# Reshaping a nanobody against a Gemella UPF0342 protein

The nanobody covers a helical surface of the Gemella UPF0342 protein HMPREF3186_00628, where hydrophobic side chains lie among glutamines and a few charged residues. All structures and binding outcomes here are computed predictions, with no experimental measurement behind them.

Target: MVNIYDKANEFERALRESDEYKASLAASEELYADEEANALYTEFVSKQKDLMEAAQAGNEPTEEELSVFEEIQQKLLENAKFLEFVQTQQKLQFLIEDLNKIMYKPLDELFEKYGNK

Starting nanobody: QVQLVESGGGVVQPGRSLRLSCAASGFISAFDILGWYRQAPGKQRELVASIIAGLDITNYADSVKGRFTISRDNSKNTMYLQMNSLKPEDTAVYYCAKRPFLIRSGSYAYWGQGTQVTVSS

In silico complex, binder last:
């Protein structure tokens, strides 16, 4: 009898061994070790979260809030460690999307056969 | 608030080209991930192409690599998908999406309404 959760744990371990995950981890470690990059990234994450939460509550950002956020973004666009980190995250995202296609194949087959009558 | 509106879909013969547009209104961060997804009837929605809004870093699904090109015009806040050498397998509703960088909650993603692309001989 197949235990699907045992297979899910094996999958999680394999993902940790992937080139994409390892590159993301290495780039994350370099980002956090660089004091300037770390401070800029930490501020970016905080401001992005604030803007997104305000938007969900129906509040538009002020011109000042946008100007501060754009200043942080400009500094990050010039930071080589952050740019490398961004690239690793995009590659990891595509790996995850590919793995999702595999996982959803049986559900897609059911829907194709029975969901579009 | 971000609103996304796709256009440019239609019916074309195999081997032909289409260009899709996604007009965005509202704030888009330089690190937001803009993407084209497609969903054929009875299939899971799949990521086709993505671009980091302010960096022109692009990626493509293997099935469209070499045929499709994603691009962005910053002055018009518009994203494009150039689709060349279209195949019947490319038939789907195409959606543009904006996702914040490193936020995994789907509640922060914005989606357009979709535009139909049909490739038939």

Numbering runs sequentially along each chain, without an antibody scheme. Each round makes substitutions in the parent, the best nanobody so far.

## Round 1

Changing S to T at position 50 and F to I at position 101 leaves predicted affinity about level, so the parent stays. T50 keeps the hydrogen bond to target Q90. In CDR3, I101 still meets target V86 and Q89 but loses Q48, F82 and F85. The contacts do not explain why this is tolerated.

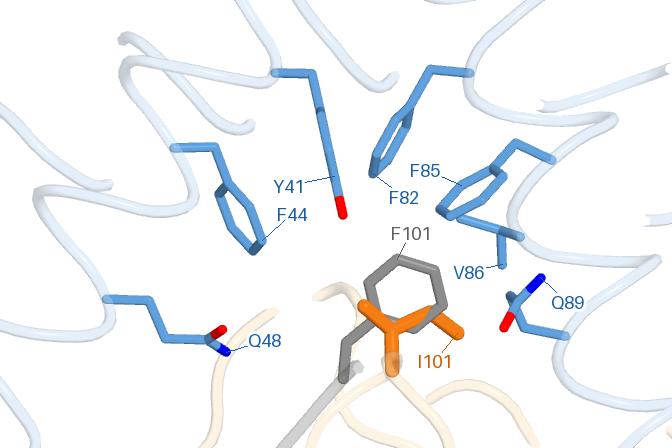
F to I at position 101 near target F82, F85 and V86, with the old side chain gray, the new orange and target residues blue. Each close-up shows one of several predicted models, with close polar atoms joined by dashes; a bond that most other predictions lack is treated as absent in the text.

## Round 2

With S to D at position 29, I to V at position 52 and L to F at position 55, the design scores about even with the parent, which stays. The pose shifts: F55 reaches the hydrophobic patch around target F44 and F82, while V52 loses target Q90 and D29 bonds to target Q48 instead of Q73. Gains and losses may cancel.

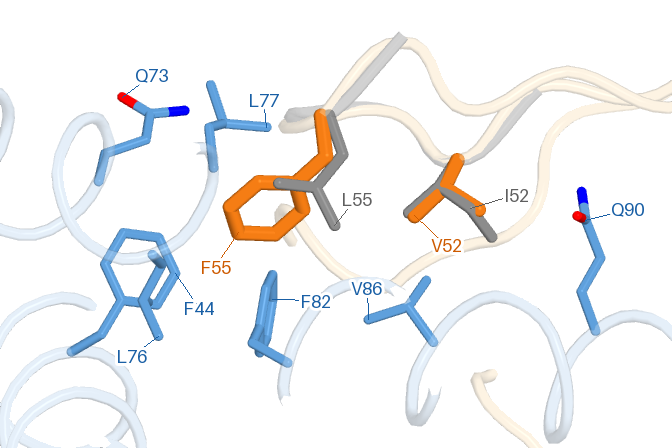
L to F at position 55 and I to V at position 52, old binder overlaid on the new pose, near target F44, F82 and V86.

## Round 3

Substituting F to V at position 27, Y to W at position 108 and Y to P at position 110 lowers predicted affinity. The smaller V27 keeps target F69 but loses L66, and W108 gives up target M52 and Q56. P110 makes no lasting contact, though proline could alter the loop.

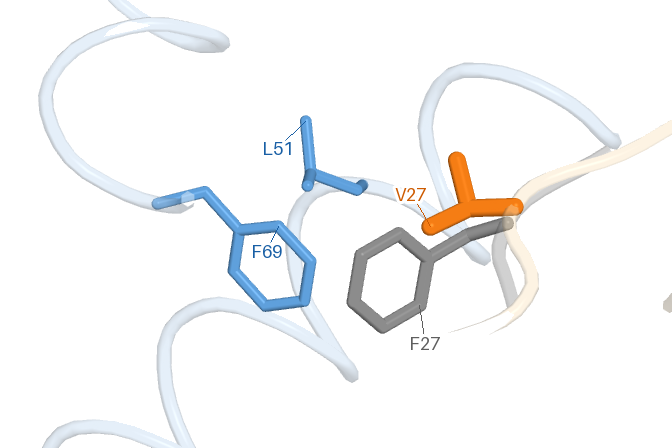
F to V at position 27, old binder overlaid on the new pose, near target L51 and F69.

## Round 4

Together, S to L at position 50, L to I at position 55 and I to Q at position 57 have a neutral predicted effect and are set aside. Positions 50 and 57 lose their hydrogen bonds to target Q90, but packing against target L77, Q87 and F94 survives and may suffice.

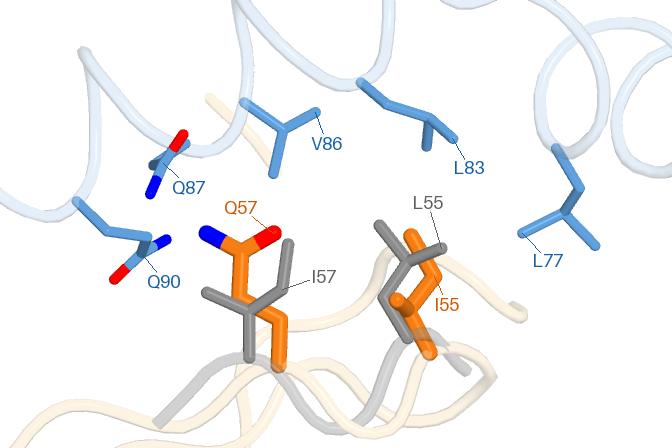
I to Q at position 57 and L to I at position 55, near target L77, Q87 and Q90.

## Round 5

After G to I at position 54 and F to S at position 101, predicted affinity falls sharply. I54 rests against target L77, but the small, polar S101 only grazes target Q89. Losing the hydrophobic contact that isoleucine partly preserved is a plausible cause, though replacing the flexible glycine may also matter.

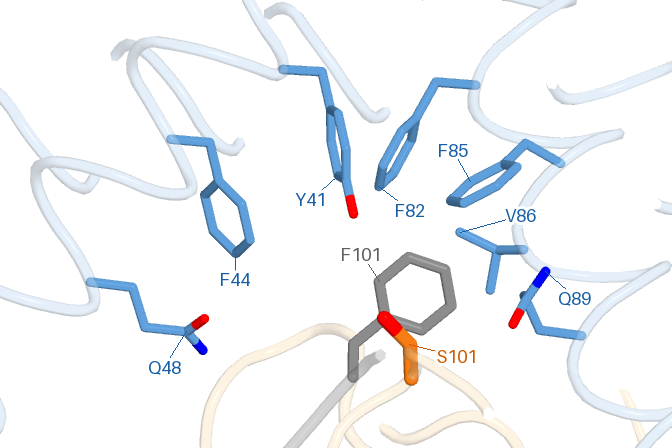
F to S at position 101, near target F82, F85, V86 and Q89.

## Round 6

With I to F at position 57 and Y to P at position 108, predicted affinity rises, and this design becomes the parent. F57 keeps the same contacts with target Q87 and Q90, while P108 releases target M52 and Q56. The benefit may be indirect: binder S29 and D32 gain hydrogen bonds to target Q48, and binder Y37 to target E97.

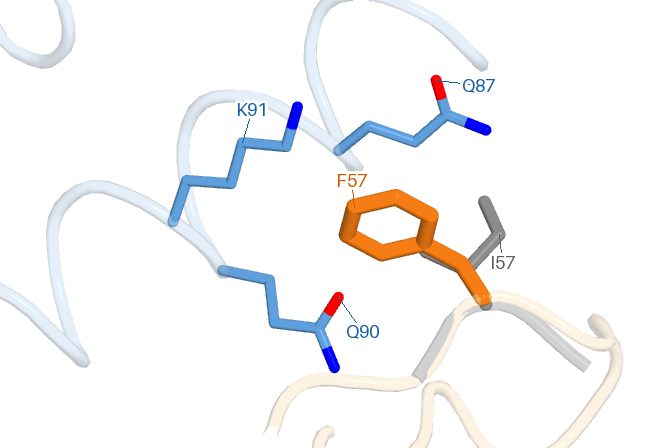
I to F at position 57, near target Q87, Q90 and K91.

## Round 7

The predicted effect of S to D at position 29 and F to W at position 31 is strongly negative. The nanobody can no longer be placed reliably. In the parent, both positions lie against target F44, with binder F31 also meeting target L76, L77 and F82. Added charge or bulk may fit poorly there.

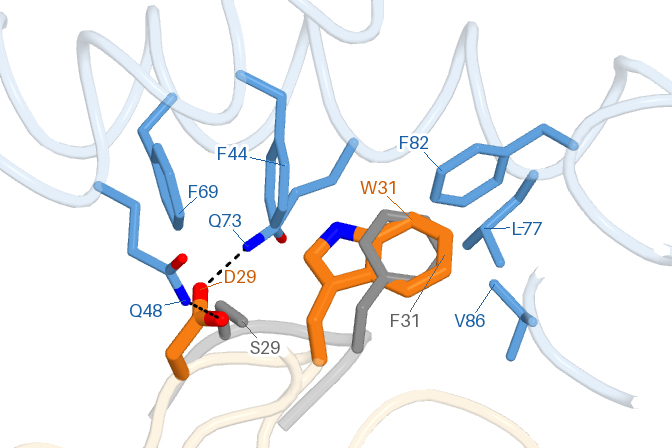
F to W at position 31 and S to D at position 29, near target F44, Q48 and F82.

## Round 8

A design with F to A at position 31 and L to V at position 55 scores below the parent. A31 keeps target F44 and F82 but loses Q73, L76 and L77, and V55 only brushes target L77 and L83. The shorter side chains probably leave this patch underfilled.

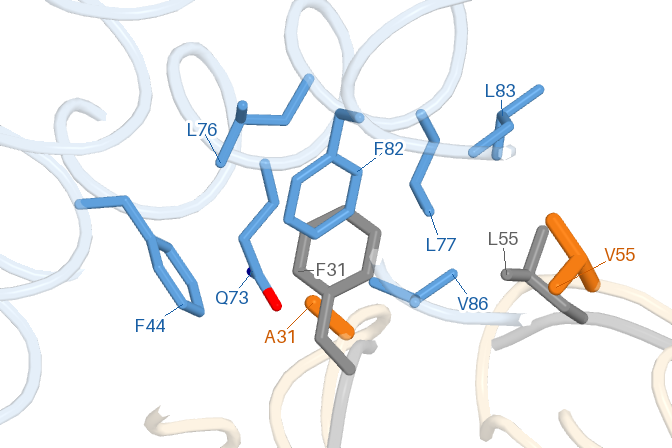
F to A at position 31 and L to V at position 55, near target F44, L77 and L83.

## Round 9

Combining D to T at position 32, S to P at position 50 and F to L at position 57 makes predicted affinity fall steeply. No dependable pose emerges. The parent's D32 and S50 hydrogen-bond to target Q48 and Q90, respectively. Proline lacks both serine's hydroxyl and a backbone NH, which may contribute.

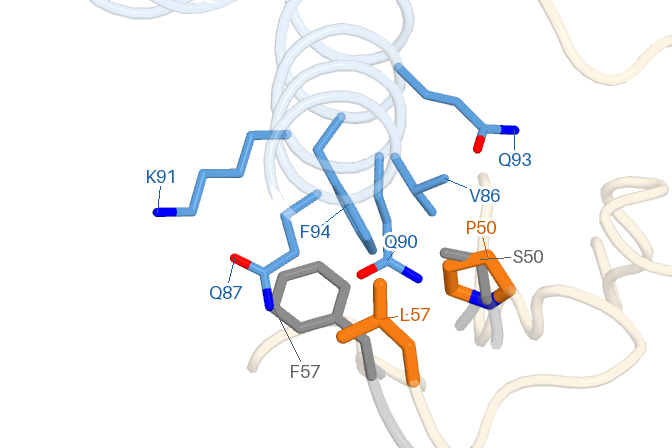
F to L at position 57 and S to P at position 50, near target Q87, Q90 and F94.

## Round 10

For F to I at position 57 and F to G at position 101, the predicted effect is negative. I57 preserves the contacts with target Q87 and Q90. Glycine, with no side chain, abandons target Y41, F82, F85, V86 and Q89, making it the likelier cause.

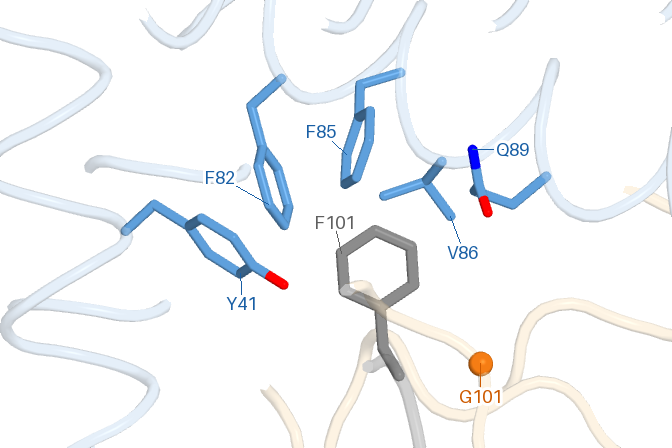
F to G at position 101, near target Y41, F82 and F85.

## Round 11

Predicted affinity responds to I to T at position 52, F to I at position 57 and S to R at position 105 by falling. T52 trades packing against target V86 and Q90 for a hydrogen bond to Q90, while binder positions 50 and 57 lose their backbone bonds to that glutamine. This appears a poor exchange, and R105 finds no stable partner.

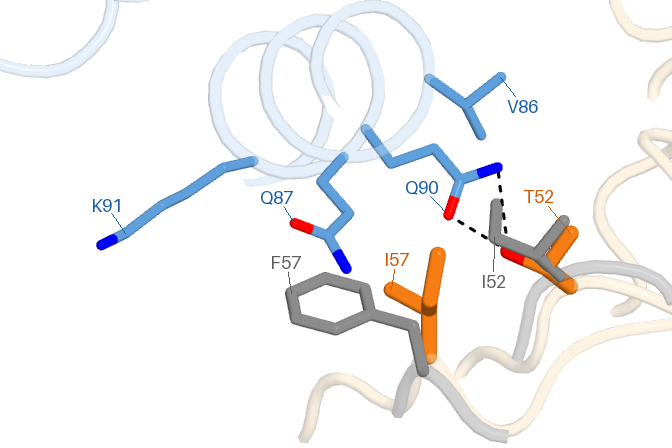
F to I at position 57 and I to T at position 52, near target V86 and Q90.

## Round 12

With L to V at position 55, R to W at position 104 and P to L at position 108, the design scores above the parent and replaces it. Where arginine had no lasting contact, W104 lies against target F85 and Q89, and binder I103 gains a backbone bond to target Q89. V55 loosens its contacts and L108 has no steady one, so the broad tryptophan ring probably supplies the gain.

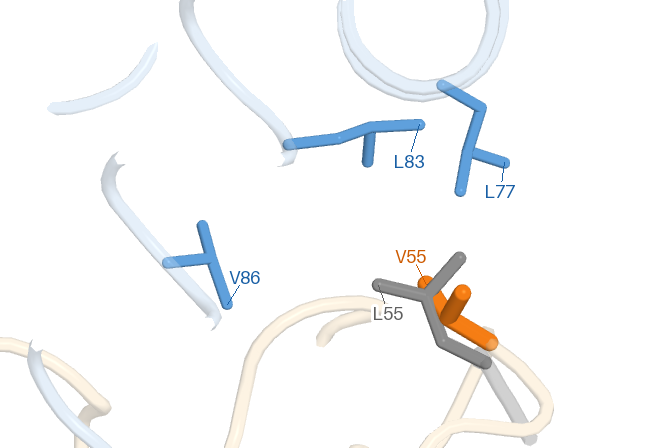
L to V at position 55, near target L77, L83 and V86.

## Round 13

Changing S to E at position 50, F to V at position 101 and W to M at position 104 lowers predicted affinity. E50 loses the hydrogen bonds to target Q90, and neither V101 nor M104 holds target F85. Both the polar and the aromatic losses may count.

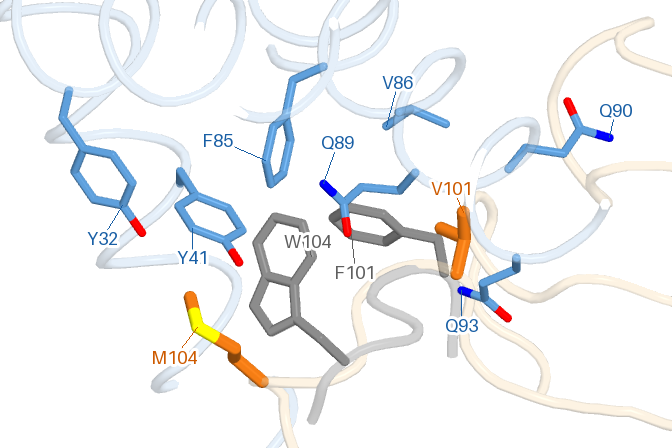
F to V at position 101 and W to M at position 104, near target Y41, F85 and Q89.

## Round 14

The variant with I to N at position 52, F to L at position 57 and F to L at position 101 scores far below the parent. Polar N52 hardly reaches target V86 and Q90, and L101 loses target Y41, F85 and V86. L57 retains its position's contacts, which points toward the other two substitutions.

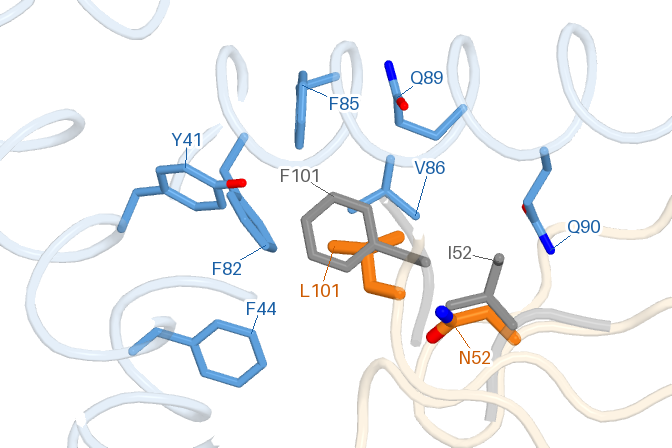
F to L at position 101 and I to N at position 52, near target F85, V86 and Q90.

## Round 15

The predicted effect of F to Y at position 27, I to V at position 51 and F to W at position 57 is negative. Y27 adds hydrogen bonds to target E70 and Q73, W57 adds packing against target L83 and V86, and V51 stays peripheral. However, binder I103 loses target Q89, L92 and Q93, so local gains may come with a less favorable fit elsewhere.

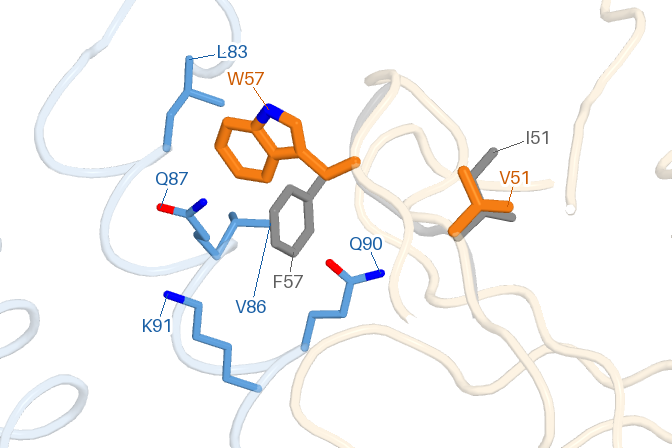
F to W at position 57 and I to V at position 51, near target L83, V86 and Q90.

## Round 16

After I to V at position 52, I to G at position 103 and A to I at position 109, predicted affinity rises, and all three are kept. V52 retains target V86 and Q90, G103 sheds most of isoleucine's contacts, and I109 has no steady partner. Glycine may let CDR3 resettle, as binder P100, F101 and L102 gain contacts with target M52, Q48 and K49, respectively.

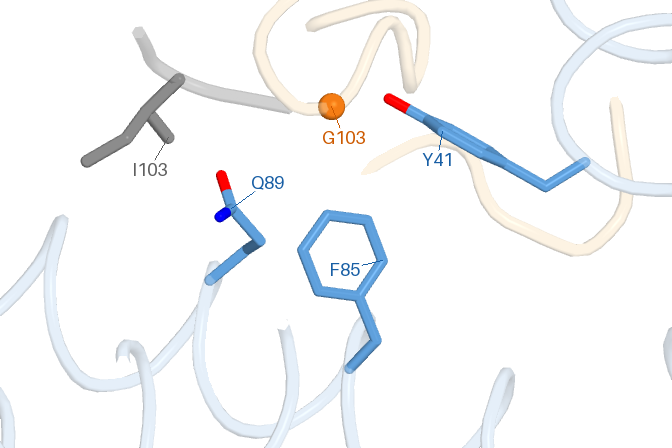
I to G at position 103, old binder overlaid on the new pose, near target Y41, F85 and Q89.

## What the predictions favor

The round 16 design is the best overall, with predicted affinity far above the start. Its new residues are V52, V55, F57, G103, W104, L108 and I109.

Final nanobody: QVQLVESGGGVVQPGRSLRLSCAASGFISAFDILGWYRQAPGKQRELVASIVAGVDFTNYADSVKGRFTISRDNSKNTMYLQMNSLKPEDTAVYYCAKRPFLGWSGSLIYWGQGTQVTVSS

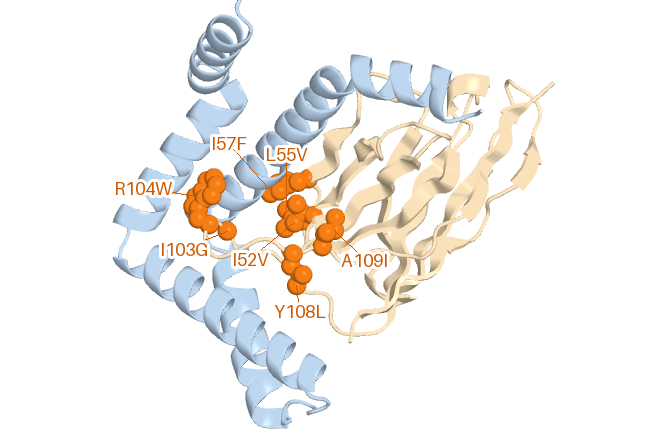
The final complex, with the target pale blue, the binder pale orange and side chains that differ from the start as orange spheres.

Because substitutions always come in groups, individual preferences are inferences. The predictions favor aromatic rings on the target's hydrophobic surface: binder F31 against target F44, L76, L77 and F82, and binder F101 and W104 around target F85 and Q89. In CDR2, they favor a small hydrogen-bonding residue at 50, an aliphatic one at 52 and phenylalanine at 57, all meeting target Q90. Binder E46 and R99 add salt bridges to target K101 and E97, though neither is varied.

The predictions generally disfavor designs that shrink position 101 (the isoleucine variant is tolerated), put alanine or tryptophan at 31, make 52 polar, or place proline or glutamate at 50.